Mutating a minibinder against glucose-1-phosphate adenylyltransferase

The target was glucose-1-phosphate adenylyltransferase from Mesangiospermae: VQIKEAIISHGCFLRECKIEHSIIGVRSRLNSGSELKNAMMMGADSYETEDEISRLMSEGKVPIGVGENTKISNCIIDMNARIGRDVVISNKEGVQEADRPEEGYYIRSGIVVIQKNATIKDGTVV

The starting binder, and first reference, was: SQYLSAKTLDSLIDMYAKAVEDPGDVGMGLFLAKLIAANYRETGDDKVFDRSMRRLEKIFTPEAFREIERYGDELKARYEREARAQ

Computed backbone of the complex, before any changes:
Amino acid sequence: VQIKEAIISHGCFLRECKIEHSIIGVRSRLNSGSELKNAMMMGADSYETEDEISRLMSEGKVPIGVGENTKISNCIIDMNARIGRDVVISNKEGVQEADRPEEGYYIRSGIVVIQKNATIKDGTVV
Amino acid sequence: SQYLSAKTLDSLIDMYAKAVEDPGDVGMGLFLAKLIAANYRETGDDKVFDRSMRRLEKIFTPEAFREIERYGDELKARYEREARAQ
Repeated sequence: VQIKEAIISHGCFLRECKIEHSIIGVRSRLNSGSELKNAMMMGADSYETEDEISRLMSEGKVPIGVGENTKISNCIIDMNARIGRDVVISNKEGVQEADRPEEGYYIRSGIVVIQKNATIKDGTVV
Repeated sequence: SQYLSAKTLDSLIDMYAKAVEDPGDVGMGLFLAKLIAANYRETGDDKVFDRSMRRLEKIFTPEAFREIERYGDELKARYEREARAQ
């Protein structure tokens, strides 16, 4: 785990990830290969057990937390967000304003905001 | 790893201010107040704490900010007591 200029709240599970200029809220899970830069992650209301995580994935669903190899920058991630594997959130195209509620996010002033309880599917690029 | 510079704190607060849609969201405000207090815990810098809380006052509704300010002040006082006990 590589951490630079960050606050990690209690109860987080961090696996071989990078965190820079970011805040990681309580009970957050960051899986292997994930990277957060200039991000605010609010955390989770509760933990999911290993059995619950396994069940969610077997059903094609996304566990709470940040999936493997996901890269996130300049982003606010609200409570209980379910962010899949191999997601890229960078707003590379520089969209200033957007409302994408069915995809679980909005953009304001170029900043991507992942909504409370939202699911971002594996492989999504924002 | 528990360090948050004033520059990074300012940047994160600015990011939220630019993206906020619900100025009555007390939960987000409490989260930000926790960050501000965490910076104070590391630096002891009253001016940064006060300036940062003033920025939250401008972002949130007066009603929401009342709760946010109470929480931030409680955390600051707790950290001051911890510092004196050491």

All structures and outcomes here were predicted by computation, and none was measured.

The first design, carrying the binder mutation K18G, scored below the reference. In helix 1, K18 had rested against target S109 and I111, with a backbone hydrogen bond to S109. The variant could not be placed reliably; glycine may have cost both packing and helix stability.

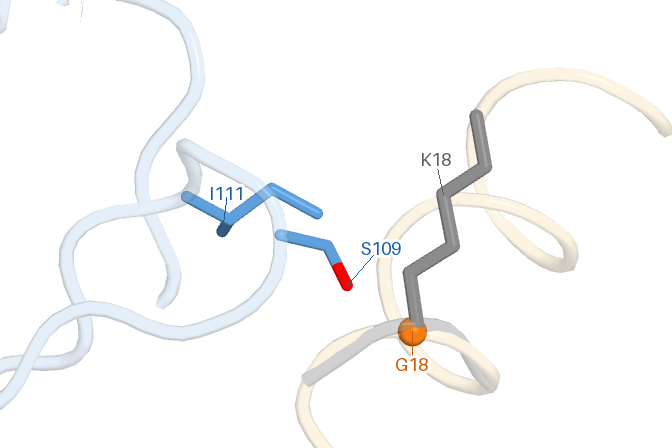
K18G beside target S109 and I111, with the old side chain gray, the new one orange and target residues blue. Dashes in these pictures mark polar contacts in a single prediction; some don't hold up in repeat predictions, and the text doesn't count them.

Combining M15R, K18A and E21G also scored below the reference. Besides the K18 contacts, this put at risk the packing of M15 against target M40, N74, I76 and I111, and the salt bridge from E21 to target R108. The resulting pose was uncertain, and no single mutation could be blamed.

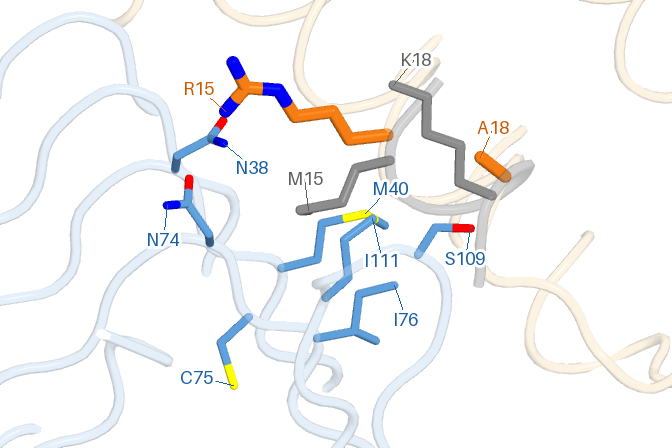
M15R and K18A laid onto the earlier pose, near target M40, I76, S109 and I111.

L12A scored about level with the reference and was not kept. Leucine in helix 1 had packed against target I23 and M40, which alanine only grazed, and binder S5 and T8 lost hydrogen bonds to target E5. The contacts did not explain why these losses were tolerated.

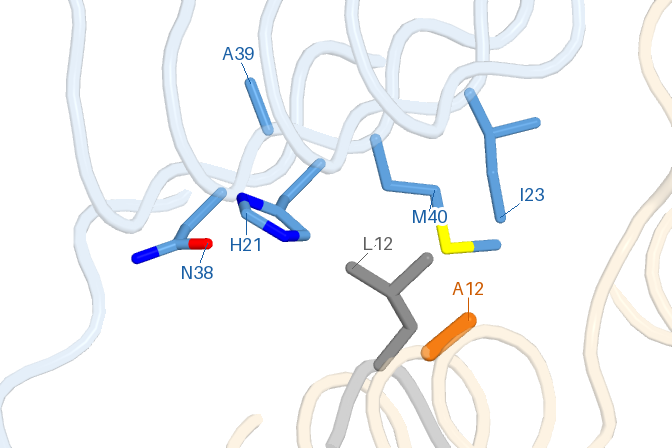
L12A with target H21, I23, N38 and M40.

With A19G, the design scored below the reference. The alanine methyl group in helix 1 had met target I111, and without it no dependable pose emerged. A small hydrophobic contact, or alanine's preference for helices, may have mattered.

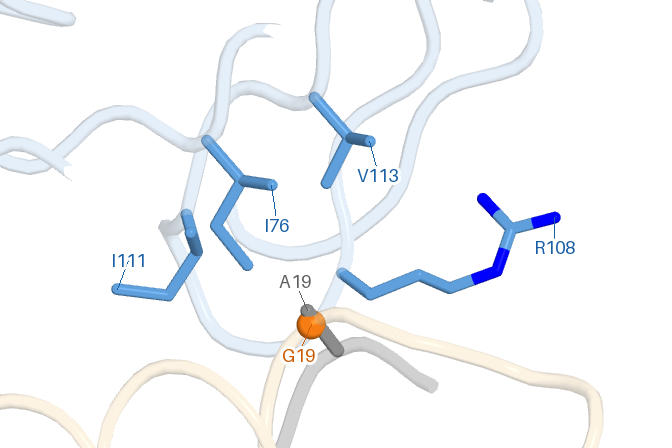
A19G near target I76, R108, I111 and V113.

L32R, in helix 2, scored below the reference. Leucine had only brushed target M40, yet the arginine variant had no clear placement. A long, charged side chain was perhaps hard to accommodate beside that nonpolar surface.

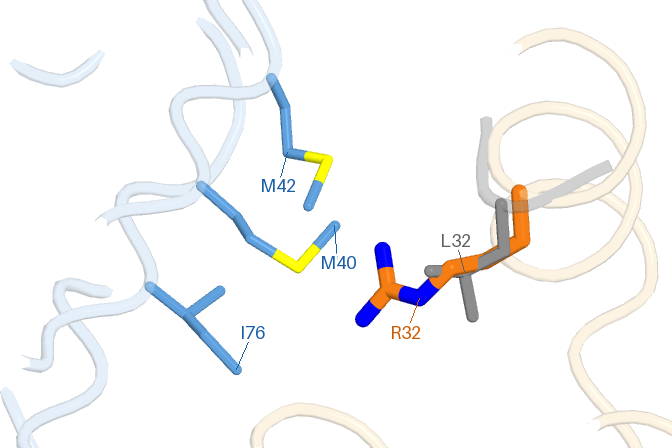
L32R beside target M40, M42 and I76.

The pair S1N and M15F scored below the reference. Binder S1 had lain at the fringe of target I3 and A6, whereas M15 had been well packed. A rigid ring at position 15 seemed the likelier cause of the uncertain pose, although the mutations were not separated.

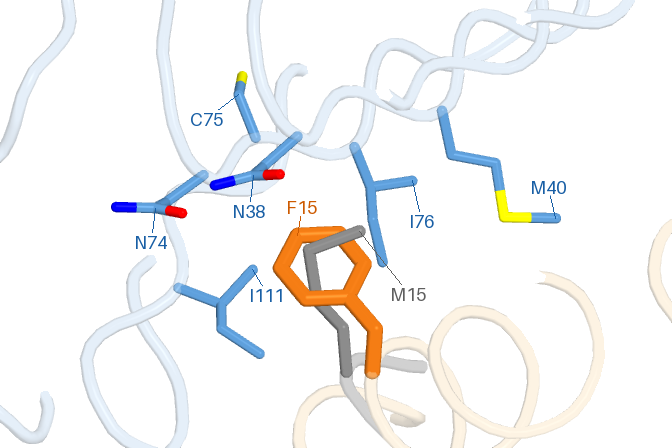
M15F among target M40, N74, I76 and I111.

A19I scored below the reference too. A bulky, branched side chain replaced the methyl group against target I111, and the complex could not be modelled with confidence. Taken with A19G, this suggested a site suited to a small residue that favors a helix.

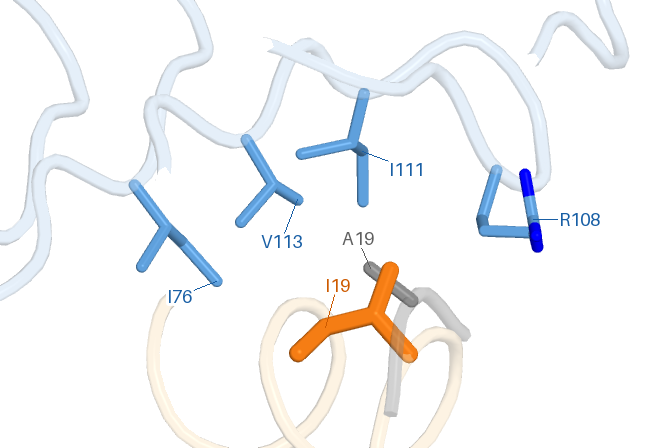
A19I facing target I76, R108, I111 and V113.

On its own, M15I scored below the reference. Methionine had fitted among target M40, N74, I76 and I111, but isoleucine gave no trustworthy pose. Hydrophobicity alone was apparently insufficient, and branching next to the backbone may have been the wrong shape.

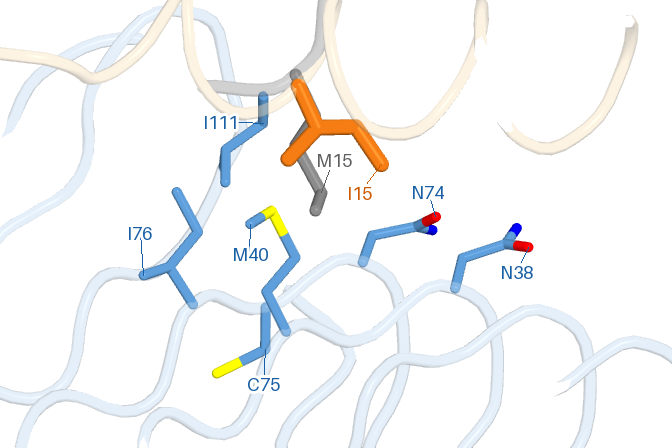
M15I with target M40, N74, I76 and I111.

A design with L12M, M15W and K18D scored below the reference. All three original residues had packed along the target surface running from I23 and M40 to S109 and I111. No reliable pose remained, so tryptophan's bulk and the charge reversal at position 18 were only possible explanations.

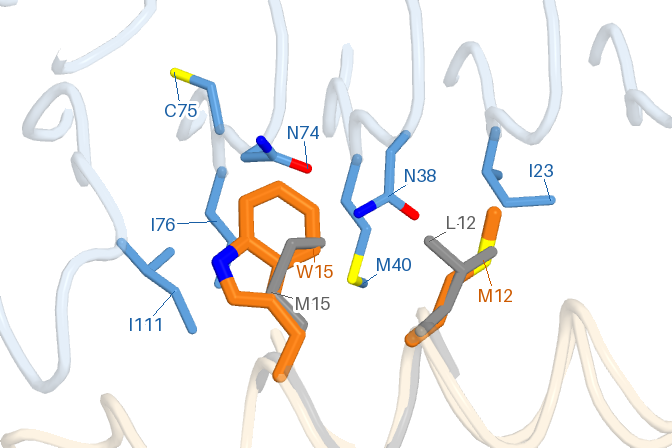
M15W and L12M laid onto the earlier pose, near target I23, M40, I76 and I111.

F31E scored far above the reference and took its place. In helix 2, phenylalanine had packed against target I23, M40 and M42, while glutamate held no steady target contact in this design. Binder L12 gained a contact with target N38. Removing the large ring may have let the helices settle better, though the contacts alone did not explain so large a gain.

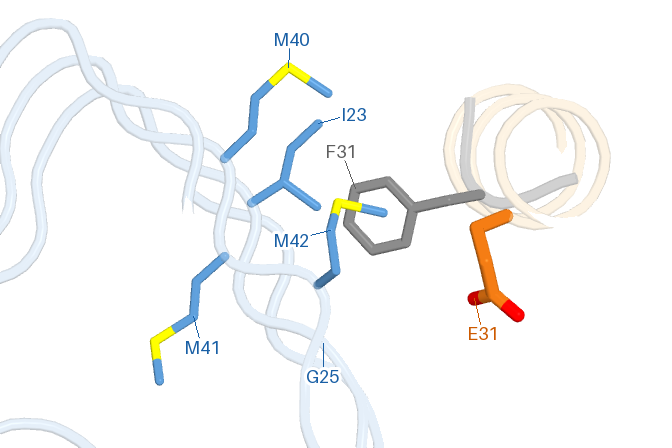
F31E beside target I23, M40 and M42.

Added to F31E, the mutations Q2N, S11N and G27E scored above the reference, and all were carried forward. Binder position 2, in the N-terminal loop, went from packing against target I8 to hydrogen bonding with its backbone. Position 11 lost a faint contact with target N38, and position 27 had no steady contact before or after. The shorter amide at position 2 may have helped, but it was not tested alone.

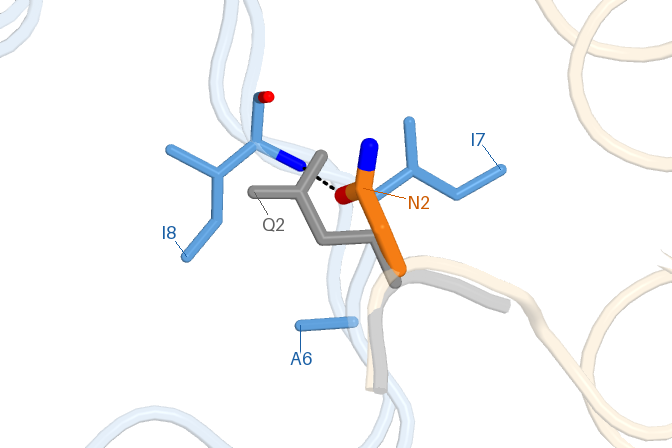
Q2N alongside target A6, I7 and I8.

Together, L4P and L35A scored above the reference, and this design became the new one. Leucine at binder position 4 had packed against target A6 and I7, which proline only skimmed, while A35 in helix 2 kept the contact with target I23. Binder S1 gained a backbone-to-backbone hydrogen bond with target E5, as S5 lost a backbone hydrogen bond to it. Binder L12 and M15 left target M40 and gained target H21 and C75, respectively. The smaller side chains may have allowed the binder to reseat, with neither mutation separately credited.

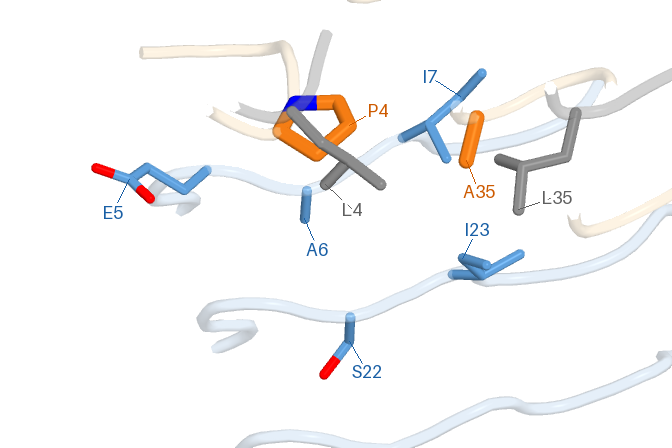
L4P and L35A with target E5, A6, I7 and I23.

M15L scored on a par with the reference, so methionine stayed. Leucine retained packing against target A39, N74, I76 and I111, but not N38 or C75. Like methionine, it is aliphatic and unbranched next to the backbone, which might explain why it was tolerated, although isoleucine had been tried in an earlier reference.

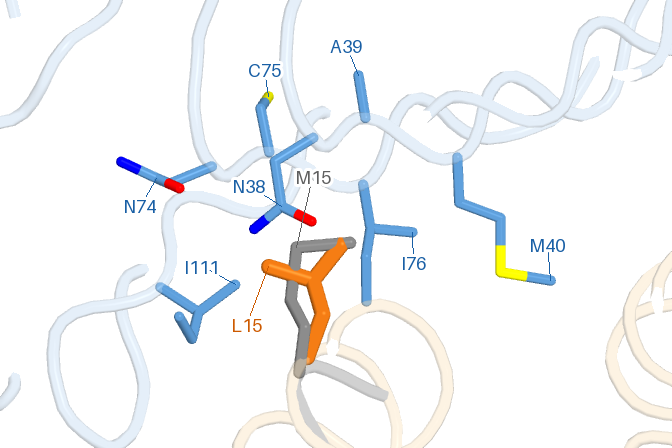
M15L among target A39, N74, I76 and I111.

The design with P4L, V48T and E69R scored neither clearly above nor below the reference and was set aside. Restored L4 packed against target E5, A6, I7 and I23, and binder N2 and S5 regained hydrogen bonds. However, S1 lost its bond to target E5 and M15 its contact with target I76, so gains and losses may have cancelled. Binder positions 48 and 69, in helices 3 and 4, made no steady target contact in either form.

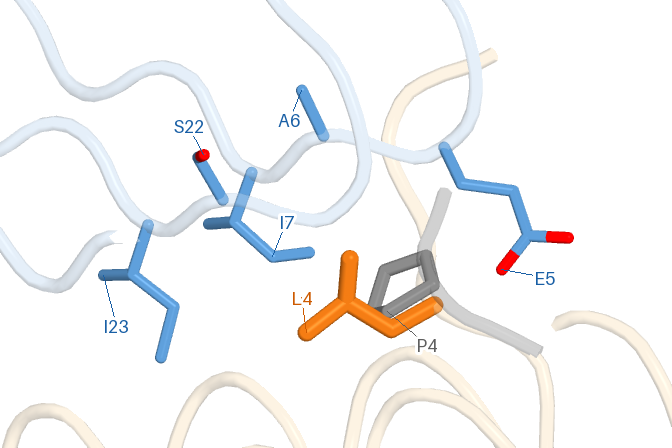
P4L next to target E5, A6, I7 and I23.

E21R scored about the same as the reference and was not adopted. This loop glutamate had formed a salt bridge with target R108 while lying near the like charge of target D99. Arginine paired with D99 instead and packed against target Y106 and R108, which gained backbone hydrogen bonds from binder A19 and V20. With both charges on this target patch, either residue probably met a mix of attraction and repulsion.

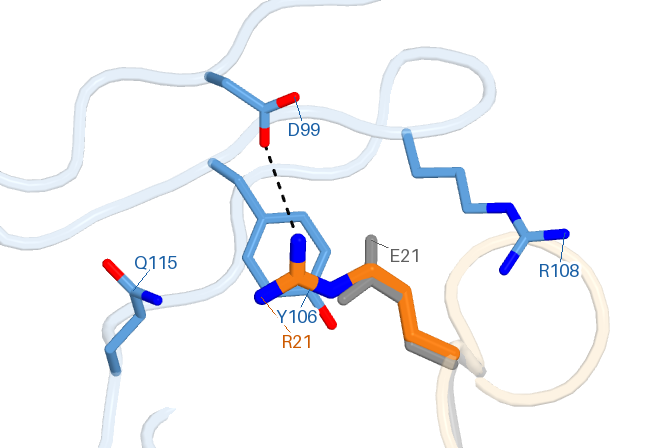
E21R near target D99, Y106 and R108.

Introducing L12G, E21M and A38I gave a design that scored far below the reference. L12 had packed against target H21, S22, I23 and N38, whereas glycine barely reached I23 and M40. M21 lay against target Y106 and R108 without a salt bridge, and I38 in helix 2 touched target S9 as well as I7. Binder M15 and K18 lost packing against target A39 and S109, respectively. Glycine may have loosened helix 1 in a way alanine had not, but the other mutations could have contributed.

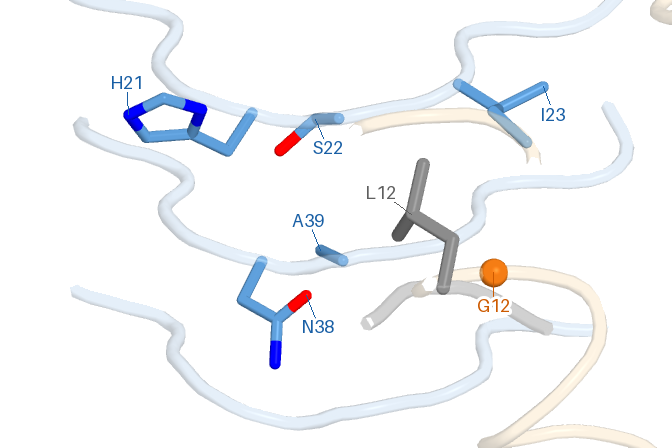
L12G with target H21, S22, I23 and N38.

E27P scored level with the reference, which was retained. Both glutamate and proline at this helix 2 position made only glancing contact with target M42, suggesting that the interface depended little on this side chain.

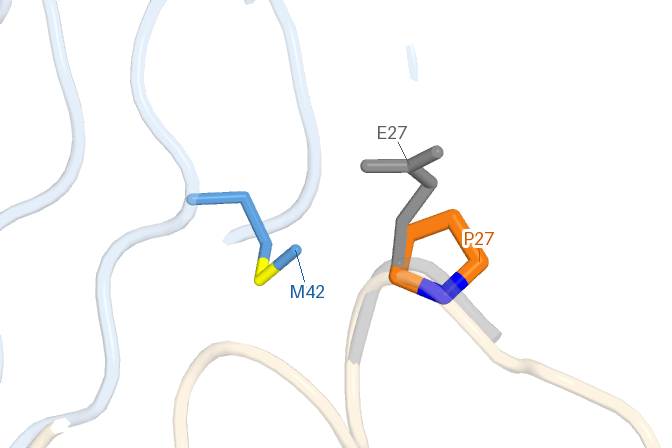
E27P beside target M42.

The best design combined Q2N, L4P, S11N, G27E, F31E and L35A. It scored far above the start, and its interface was predicted with confidence.

Its sequence was: SNYPSAKTLDNLIDMYAKAVEDPGDVEMGLELAKAIAANYRETGDDKVFDRSMRRLEKIFTPEAFREIERYGDELKARYEREARAQ

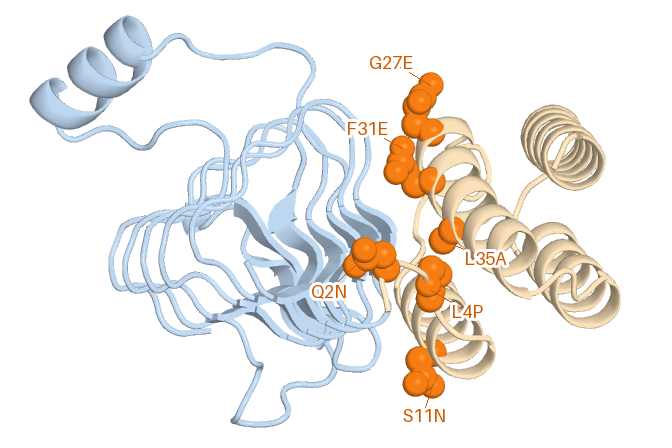
The final complex, with the target pale blue, the binder pale orange and side chains that differ from the start as orange spheres.

The predictions favored a binder whose helix 1 laid moderately sized nonpolar side chains on the target's strands and neighboring loops. That meant methionine or leucine at position 15 against target I76 and I111, alanine at 19 against I111, and leucine at 12 near target I23, where alanine was also tolerated. Binder Y16 lay against target I76, and K18 against S109. At the binder's N-terminus, S1 and Y3 paired with the backbone of target E5 and A6, while the small polar residues S5 and T8 hydrogen bonded to E5.

On helix 2, the predictions favored glutamate over phenylalanine at 31, the clearest single gain; in the final model it rested against target M42. Nonpolar M28 and L32 covered target M40, and small A35 and A38 met target I23 and I7. Binder position 21 accepted either charge. The substitutions to avoid were glycine at 18 or 19, isoleucine at 15 or 19, and arginine at 32. Glycine at 12 and aromatic or charged residues at 15 also looked unfavorable, although they appeared only alongside other mutations.